The target is a TrkA family potassium uptake protein from the Terrabacteria group.

Target sequence: MSQSLYILVVGCGRLGAALANRLSQLGHSVVVVDINEAAFRALSSDFGGFQQVGDAAELSVLRQADIHRADALLAVTGEDTLNLMVAQVARMVFQVSYRYRLADSLWIFVAR

Starting minibinder sequence: SVEELIEDLIAGFISKLLLKFKKEEKEAEEKGETEEEKKKREEKQEKKLDKGGKPLYKAIKDVENEDISDEEKKKKLKEFKKKLKEEIEKEN

A model of the two together, with the target as the first chain:
Amino acid sequence: MSQSLYILVVGCGRLGAALANRLSQLGHSVVVVDINEAAFRALSSDFGGFQQVGDAAELSVLRQADIHRADALLAVTGEDTLNLMVAQVARMVFQVSYRYRLADSLWIFVAR
Amino acid sequence: SVEELIEDLIAGFISKLLLKFKKEEKEAEEKGETEEEKKKREEKQEKKLDKGGKPLYKAIKDVENEDISDEEKKKKLKEFKKKLKEEIEKEN
């Protein structure tokens, strides 16, 4: 039984799509959130996860993506303000054990 | 393309980093890590990333904008792939 994580990817630009595709290929459960449904075209045709259209700054959108079950969240939108807002919402509902900003447009959250 | 190689390298790095962090969190919890011990471990992980992984991530992203041939860019990115792998392995 391989170890499978449940991972939220917020933002489906080039990097978000690459992350979602790679994590899905590794056998993880992936939900990708983007306000623009057309962004999901960057996902591979064999992407095995779920796509959630919505504003990730809204708690209801993150709850629909089952954030309370997530092992990790990646905030990879192209907008620093949105990534910060997602970070604050995720902190409210996520038992954050580790938070790291790897770049201006890339936040990593890991749940306990 | 160079852009695709960049995206693939970064995605691979982050994927392995997430798995490593989650594994370390689980192991620390099973050992009964205190909140003070957890904070210290996380600070050590952060310092290591600040010195290694974060600069490498930025260097990889910057390759896109360098005024060099695509073949030279790919050569640099393969070098960075090796450095990223080494950086993840140091955290063991």

Every structure here, and every gain, loss or tie in binding, is computed rather than measured.

## Candidate 1

Is Ile10Glu/Gly12Gln/Ser15Trp predicted to bind less well than its parent, the starting design? Yes, far less well. These first-helix positions originally graze the target: Ile10 at Leu15, Gly12 at Arg22, and Ser15 at Leu23 and Leu26. The candidate has no reliable modelled placement. Charge and bulk may suit this largely nonpolar surface poorly, but no edit can be singled out.

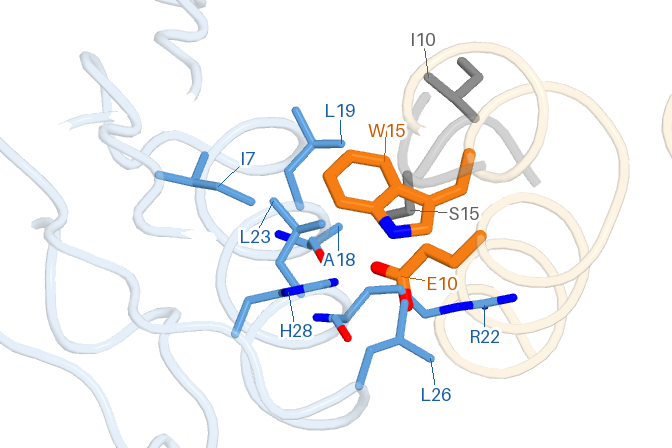
Ser15Trp and Ile10Glu overlaid on the parent's pose near target Leu19, Leu23 and Leu26, with old side chains gray, new ones orange and target residues blue. The close-ups each come from a single predicted structure, whose polar contacts are dashed; the discussion ignores those that don't recur across predictions.

## Candidate 2

Would you agree that Phe21Asn/Leu49Phe/Tyr57Ser makes a better binder? The prediction agrees, by a wide margin, and this becomes the parent. In the first helix, Asn21 trades nonpolar contact with target Tyr98 and Val110 for a hydrogen bond to Tyr98. In the second, Phe49 keeps leucine's contacts with target Tyr98 and Tyr100 and also reaches Ile108. Ser57 hydrogen-bonds to the backbone of target Leu102, where tyrosine lay against Leu102, Ala103 and Leu106. The whole binder shifts too, so the credit cannot be divided.

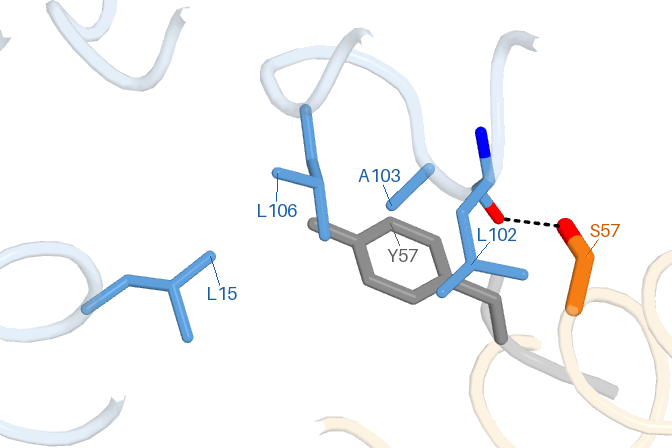
Tyr57Ser beside target Leu102, Ala103 and Leu106.

## Candidate 3

Does Ile10Val/Phe13Asp raise predicted binding? No, it lowers it sharply. In the parent, Ile10 rests against target Leu19 and Leu102, and Phe13 against Leu102. The candidate cannot be placed with confidence. Shortening one side chain and charging the other probably undermines this hydrophobic patch.

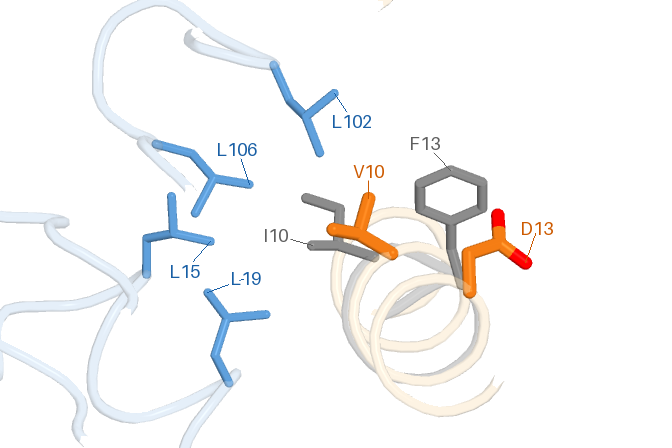
Ile10Val and Phe13Asp near target Leu19, Leu102 and Leu106.

## Candidate 4

Is predicted binding diminished by Ala11Lys/Glu42Ser/Lys54Leu? Yes, greatly, and the new contacts are uncertain. The parent's Ala11 nestles against target Arg22 and Leu23, Glu42 skims Ser97, Tyr98 and Arg112, and Lys54 makes a backbone hydrogen bond with Tyr100. A long, positive lysine beside the target's arginine is a plausible problem, though the other edits may contribute.

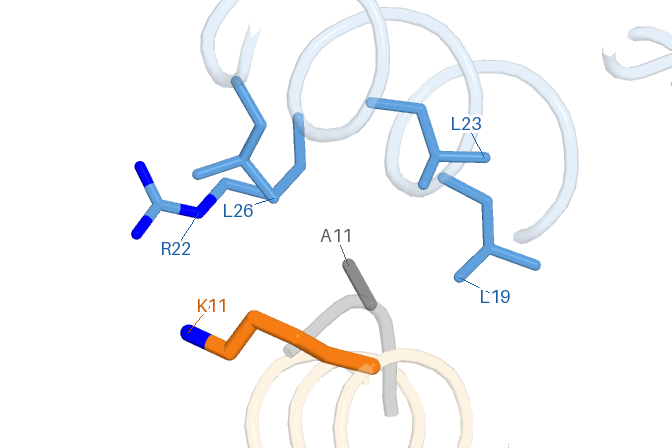
Ala11Lys facing target Arg22 and Leu23.

## Candidate 5

Is it true that Leu19Lys strengthens binding? No, predicted binding weakens. The binder's Leu19 covers target Gln3, Ser4, Leu5 and His28, whereas lysine keeps only His28. Neighboring Lys22 also loses its hydrogen bond to the backbone of target Ser4. A branched, nonpolar side chain seems to fill this spot better than a flexible, charged one.

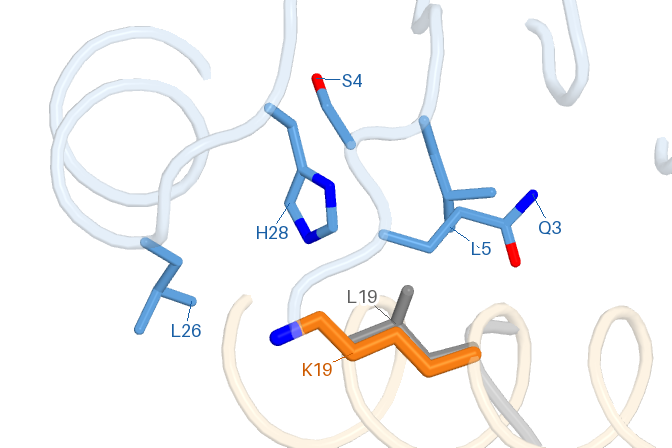
Leu19Lys among target Gln3, Ser4, Leu5 and His28.

## Candidate 6

How would Gly53Ala change engagement with the target? It is predicted to strengthen it, giving a new parent. Glycine makes only faint contact with target Tyr100 and Leu102, while alanine's methyl group settles against Tyr100. The backbone hydrogen bond with Tyr100 passes from binder Lys54 to Asp50. Alanine probably fills a small gap, and may also steady the second helix.

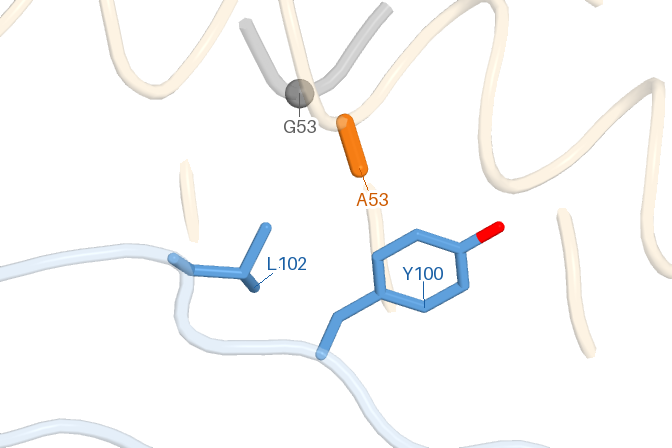
Gly53Ala next to target Tyr100 and Leu102.

## Candidate 7

Does Lys22His bind less well than the parent? Yes, according to the prediction. The binder's Lys22 forms a salt bridge with target Asp71 and a hydrogen bond to the Ser4 backbone. Histidine gives up both and leans on target Leu5. Being shorter and mostly uncharged, it is probably a poor substitute for lysine here.

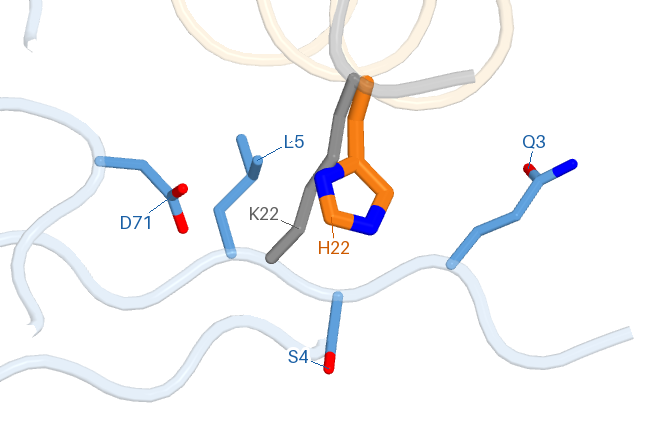
Lys22His near target Ser4, Leu5 and Asp71.

## Candidate 8

Would you call Leu18Tyr/Ser57Gln the better binder? It is predicted to be much worse, with no dependable bound arrangement. The parent's Leu18 fits against target Leu5 and Val110, and Ser57 hydrogen-bonds to the Leu102 backbone. Tyrosine may crowd the first site, or glutamine may be too long for serine's bond.

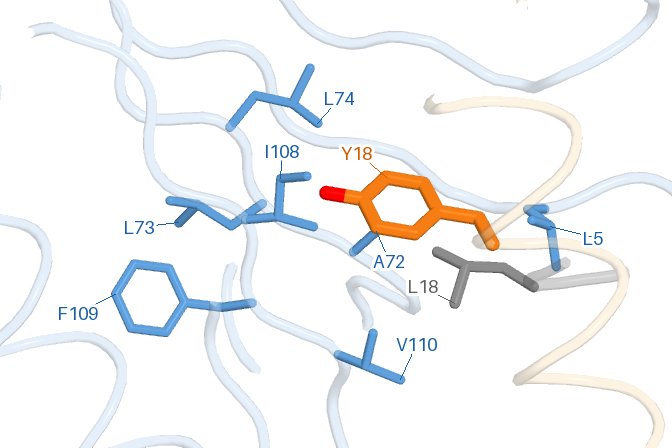
Leu18Tyr among target Leu5, Ala72, Leu74 and Val110.

## Candidate 9

Does Phe49Tyr raise binding? No, the computed binding falls. The binder's Phe49 sits among target Tyr98, Tyr100 and Ile108. Tyrosine keeps Tyr100 but exchanges the others for Val110. Its hydroxyl gains no hydrogen bond with the target and may push the ring out of its hydrophobic seat.

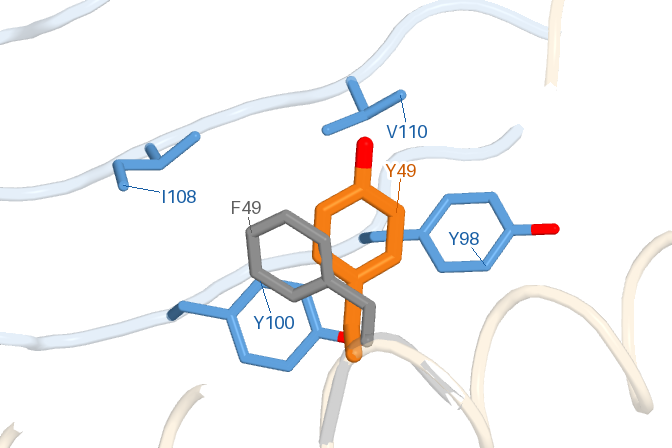
Phe49Tyr among target Tyr98, Tyr100, Ile108 and Val110.

## Candidate 10

Is binding diminished by Glu25Arg? No, it is predicted to stay about level, and the parent is kept. Glutamate only brushes target Arg112, and arginine only brushes Asp71 and Arg112. Such loose contact at the rim probably explains why reversing the charge matters so little.

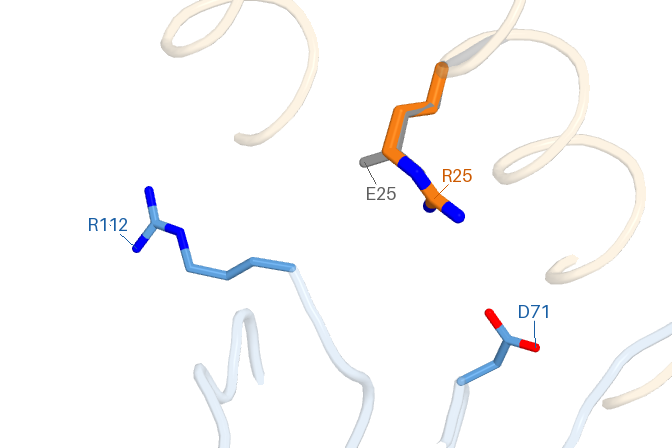
Glu25Arg near target Asp71 and Arg112.

## Candidate 11

Is it true that Phe13Met/Lys22Tyr/Glu46Leu strengthens binding? No, predicted binding is far weaker. Met13 meets target Leu102 more closely than phenylalanine does. Leu46 stays against target Tyr98 but lacks Glu46's backbone hydrogen bond with Tyr100. Tyr22, like histidine earlier, abandons target Asp71 and Ser4 for Leu5. That repeated loss makes it a suspect, although it may not explain the whole drop.

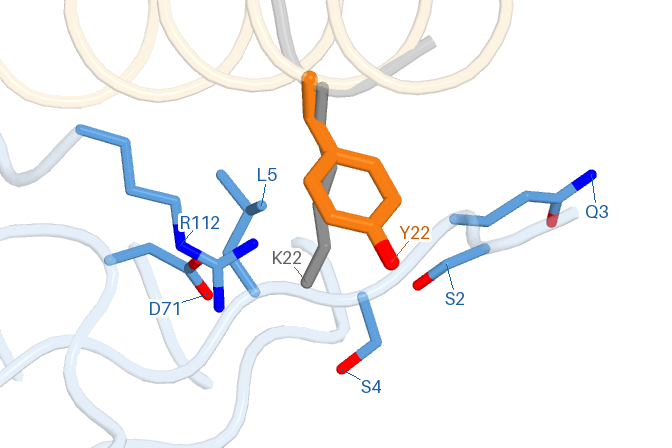
Lys22Tyr near target Ser4, Leu5 and Asp71.

## Candidate 12

How would Lys23Gly/Ala53Leu change engagement? It is expected to weaken it. Binder position 23 hardly reaches target Gln3 with either residue. Leu53 adds target Leu102 to alanine's contact with Tyr100, but binder Asp50 loses its backbone hydrogen bond with Tyr100. Leucine may be too bulky, or glycine may loosen the first helix.

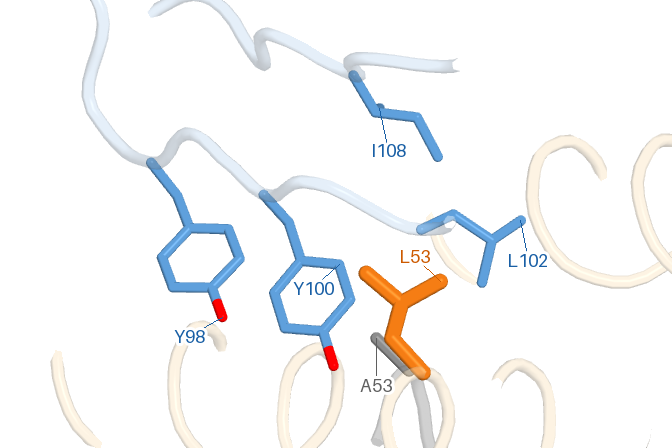
Ala53Leu beside target Tyr100 and Leu102.

## Candidate 13

Does Ser57Thr bind less well than the parent? No, it is predicted to bind about as well, and the parent stays. Both residues touch target Leu102 and hydrogen-bond to its backbone. A small side chain with a hydroxyl appears sufficient, and the extra methyl makes little difference.

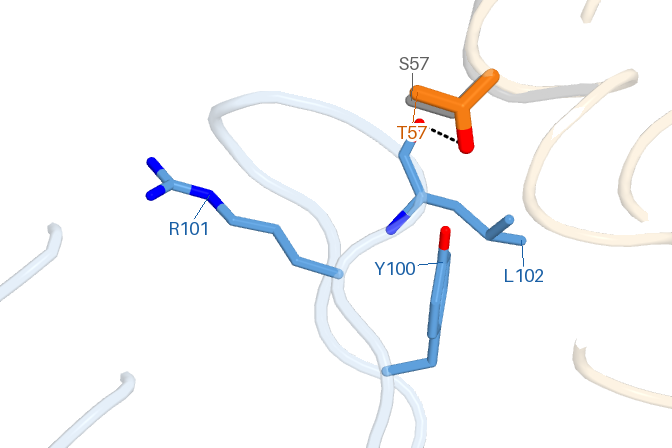
Ser57Thr beside target Arg101 and Leu102.

## Candidate 14

Would you agree that Lys23Tyr/Ala53Glu binds better? The prediction disagrees: it binds worse. Tyr23, like lysine, only grazes target Gln3. Glu53 contacts target Leu102 but loses alanine's contact with Tyr100. Together with candidate 12, this suggests that position 53 suits a small side chain, although both candidates also alter Lys23.

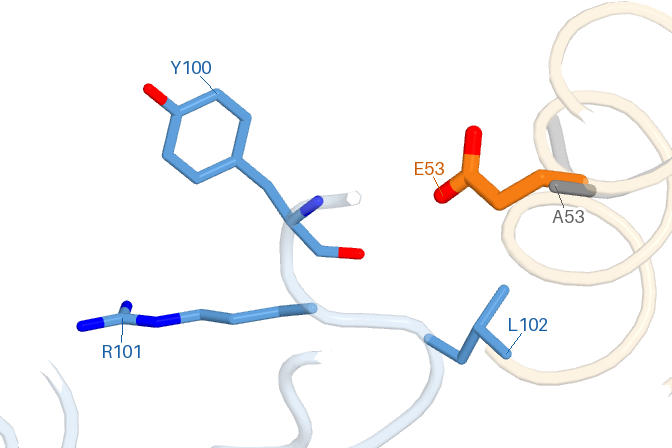
Ala53Glu near target Tyr100, Arg101 and Leu102.

## Candidate 15

Does Ser15Asn raise predicted binding? No, it lowers it steeply. Asparagine preserves serine's hydrogen bond to target His28 and adds contact with Leu26. Nearby, however, binder Ala11 loses target Leu23, while binder Leu19 and Lys22 both lose their hold on target Ser4. The larger side chain may pry the first helix out of position.

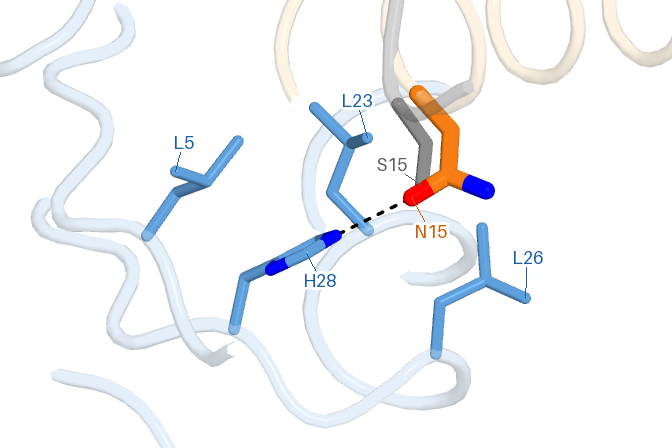
Ser15Asn near target Leu23, Leu26 and His28.

## Candidate 16

Is binding diminished by Asp50Glu/Lys51Arg? No, it is predicted to improve, and both edits are kept. Glu50 still lies against target Tyr100 but lacks aspartate's hydrogen bonds with it. Position 51 has no lasting target contact before or after. Binder Ile10 gains contact with target Leu102, but so it does in weaker candidates, so the contacts leave this improvement unexplained.

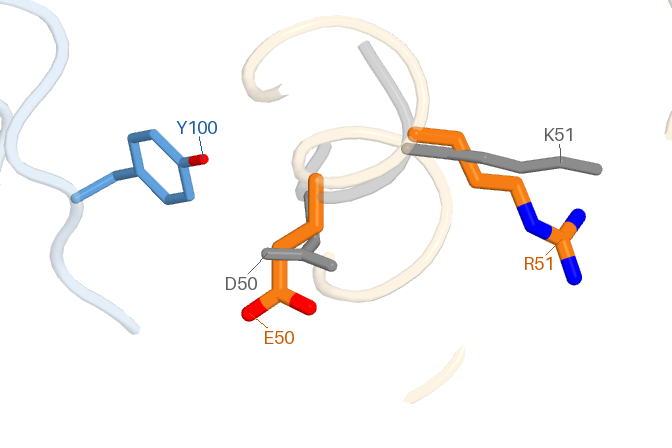
Asp50Glu and Lys51Arg, shown with target Tyr100.

## The resulting design

Candidate 16 is the best overall, carrying Phe21Asn/Leu49Phe/Asp50Glu/Lys51Arg/Gly53Ala/Tyr57Ser. Its interface is modelled with confidence, and it is predicted to bind far better than the starting design.

Final sequence: SVEELIEDLIAGFISKLLLKNKKEEKEAEEKGETEEEKKKREEKQEKKFERGAKPLSKAIKDVENEDISDEEKKKKLKEFKKKLKEEIEKEN

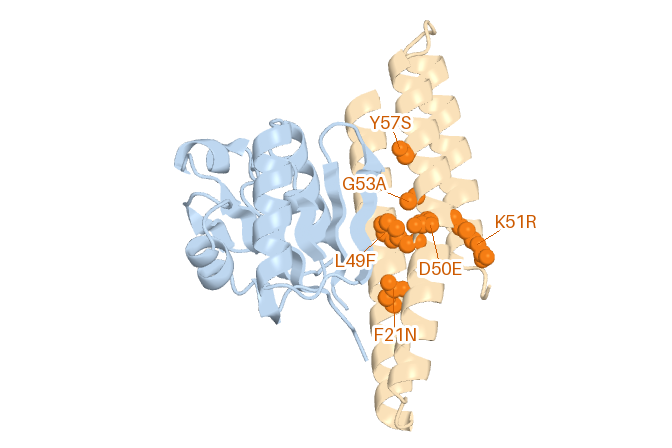
The final complex, with the target pale blue, the binder pale orange and side chains that differ from the start as orange spheres.

## What this target wants

Along the binder's first helix, the predictions favor nonpolar residues against the target's hydrophobic surface: Ile10 at Leu19, Leu102 and Leu106, Ala11 at Leu23, Ile14 at Leu74 and Ile108, Leu18 at Leu5 and Val110, and Leu19 at Leu5 and His28. Binder Ser15, Asn21 and Lys22 supply polar links to target His28, Tyr98 and Asp71, respectively. Of these positions, single edits support Ser15, Leu19 and Lys22.

Along the second helix, they favor Phe49 among target Tyr98, Tyr100 and Ile108, a small Ala53 against Tyr100, and serine or threonine at 57 for the Leu102 backbone. Glu50 and Arg51 are favored as a pair, while position 25 tolerates either charge.

They disfavor enlarging binder Ser15, putting lysine at 19, replacing Lys22 with a ring and adding a hydroxyl to Phe49. Combined edits also warn, less conclusively, against charge or bulk at binder positions 10, 11, 13, 18 and 53.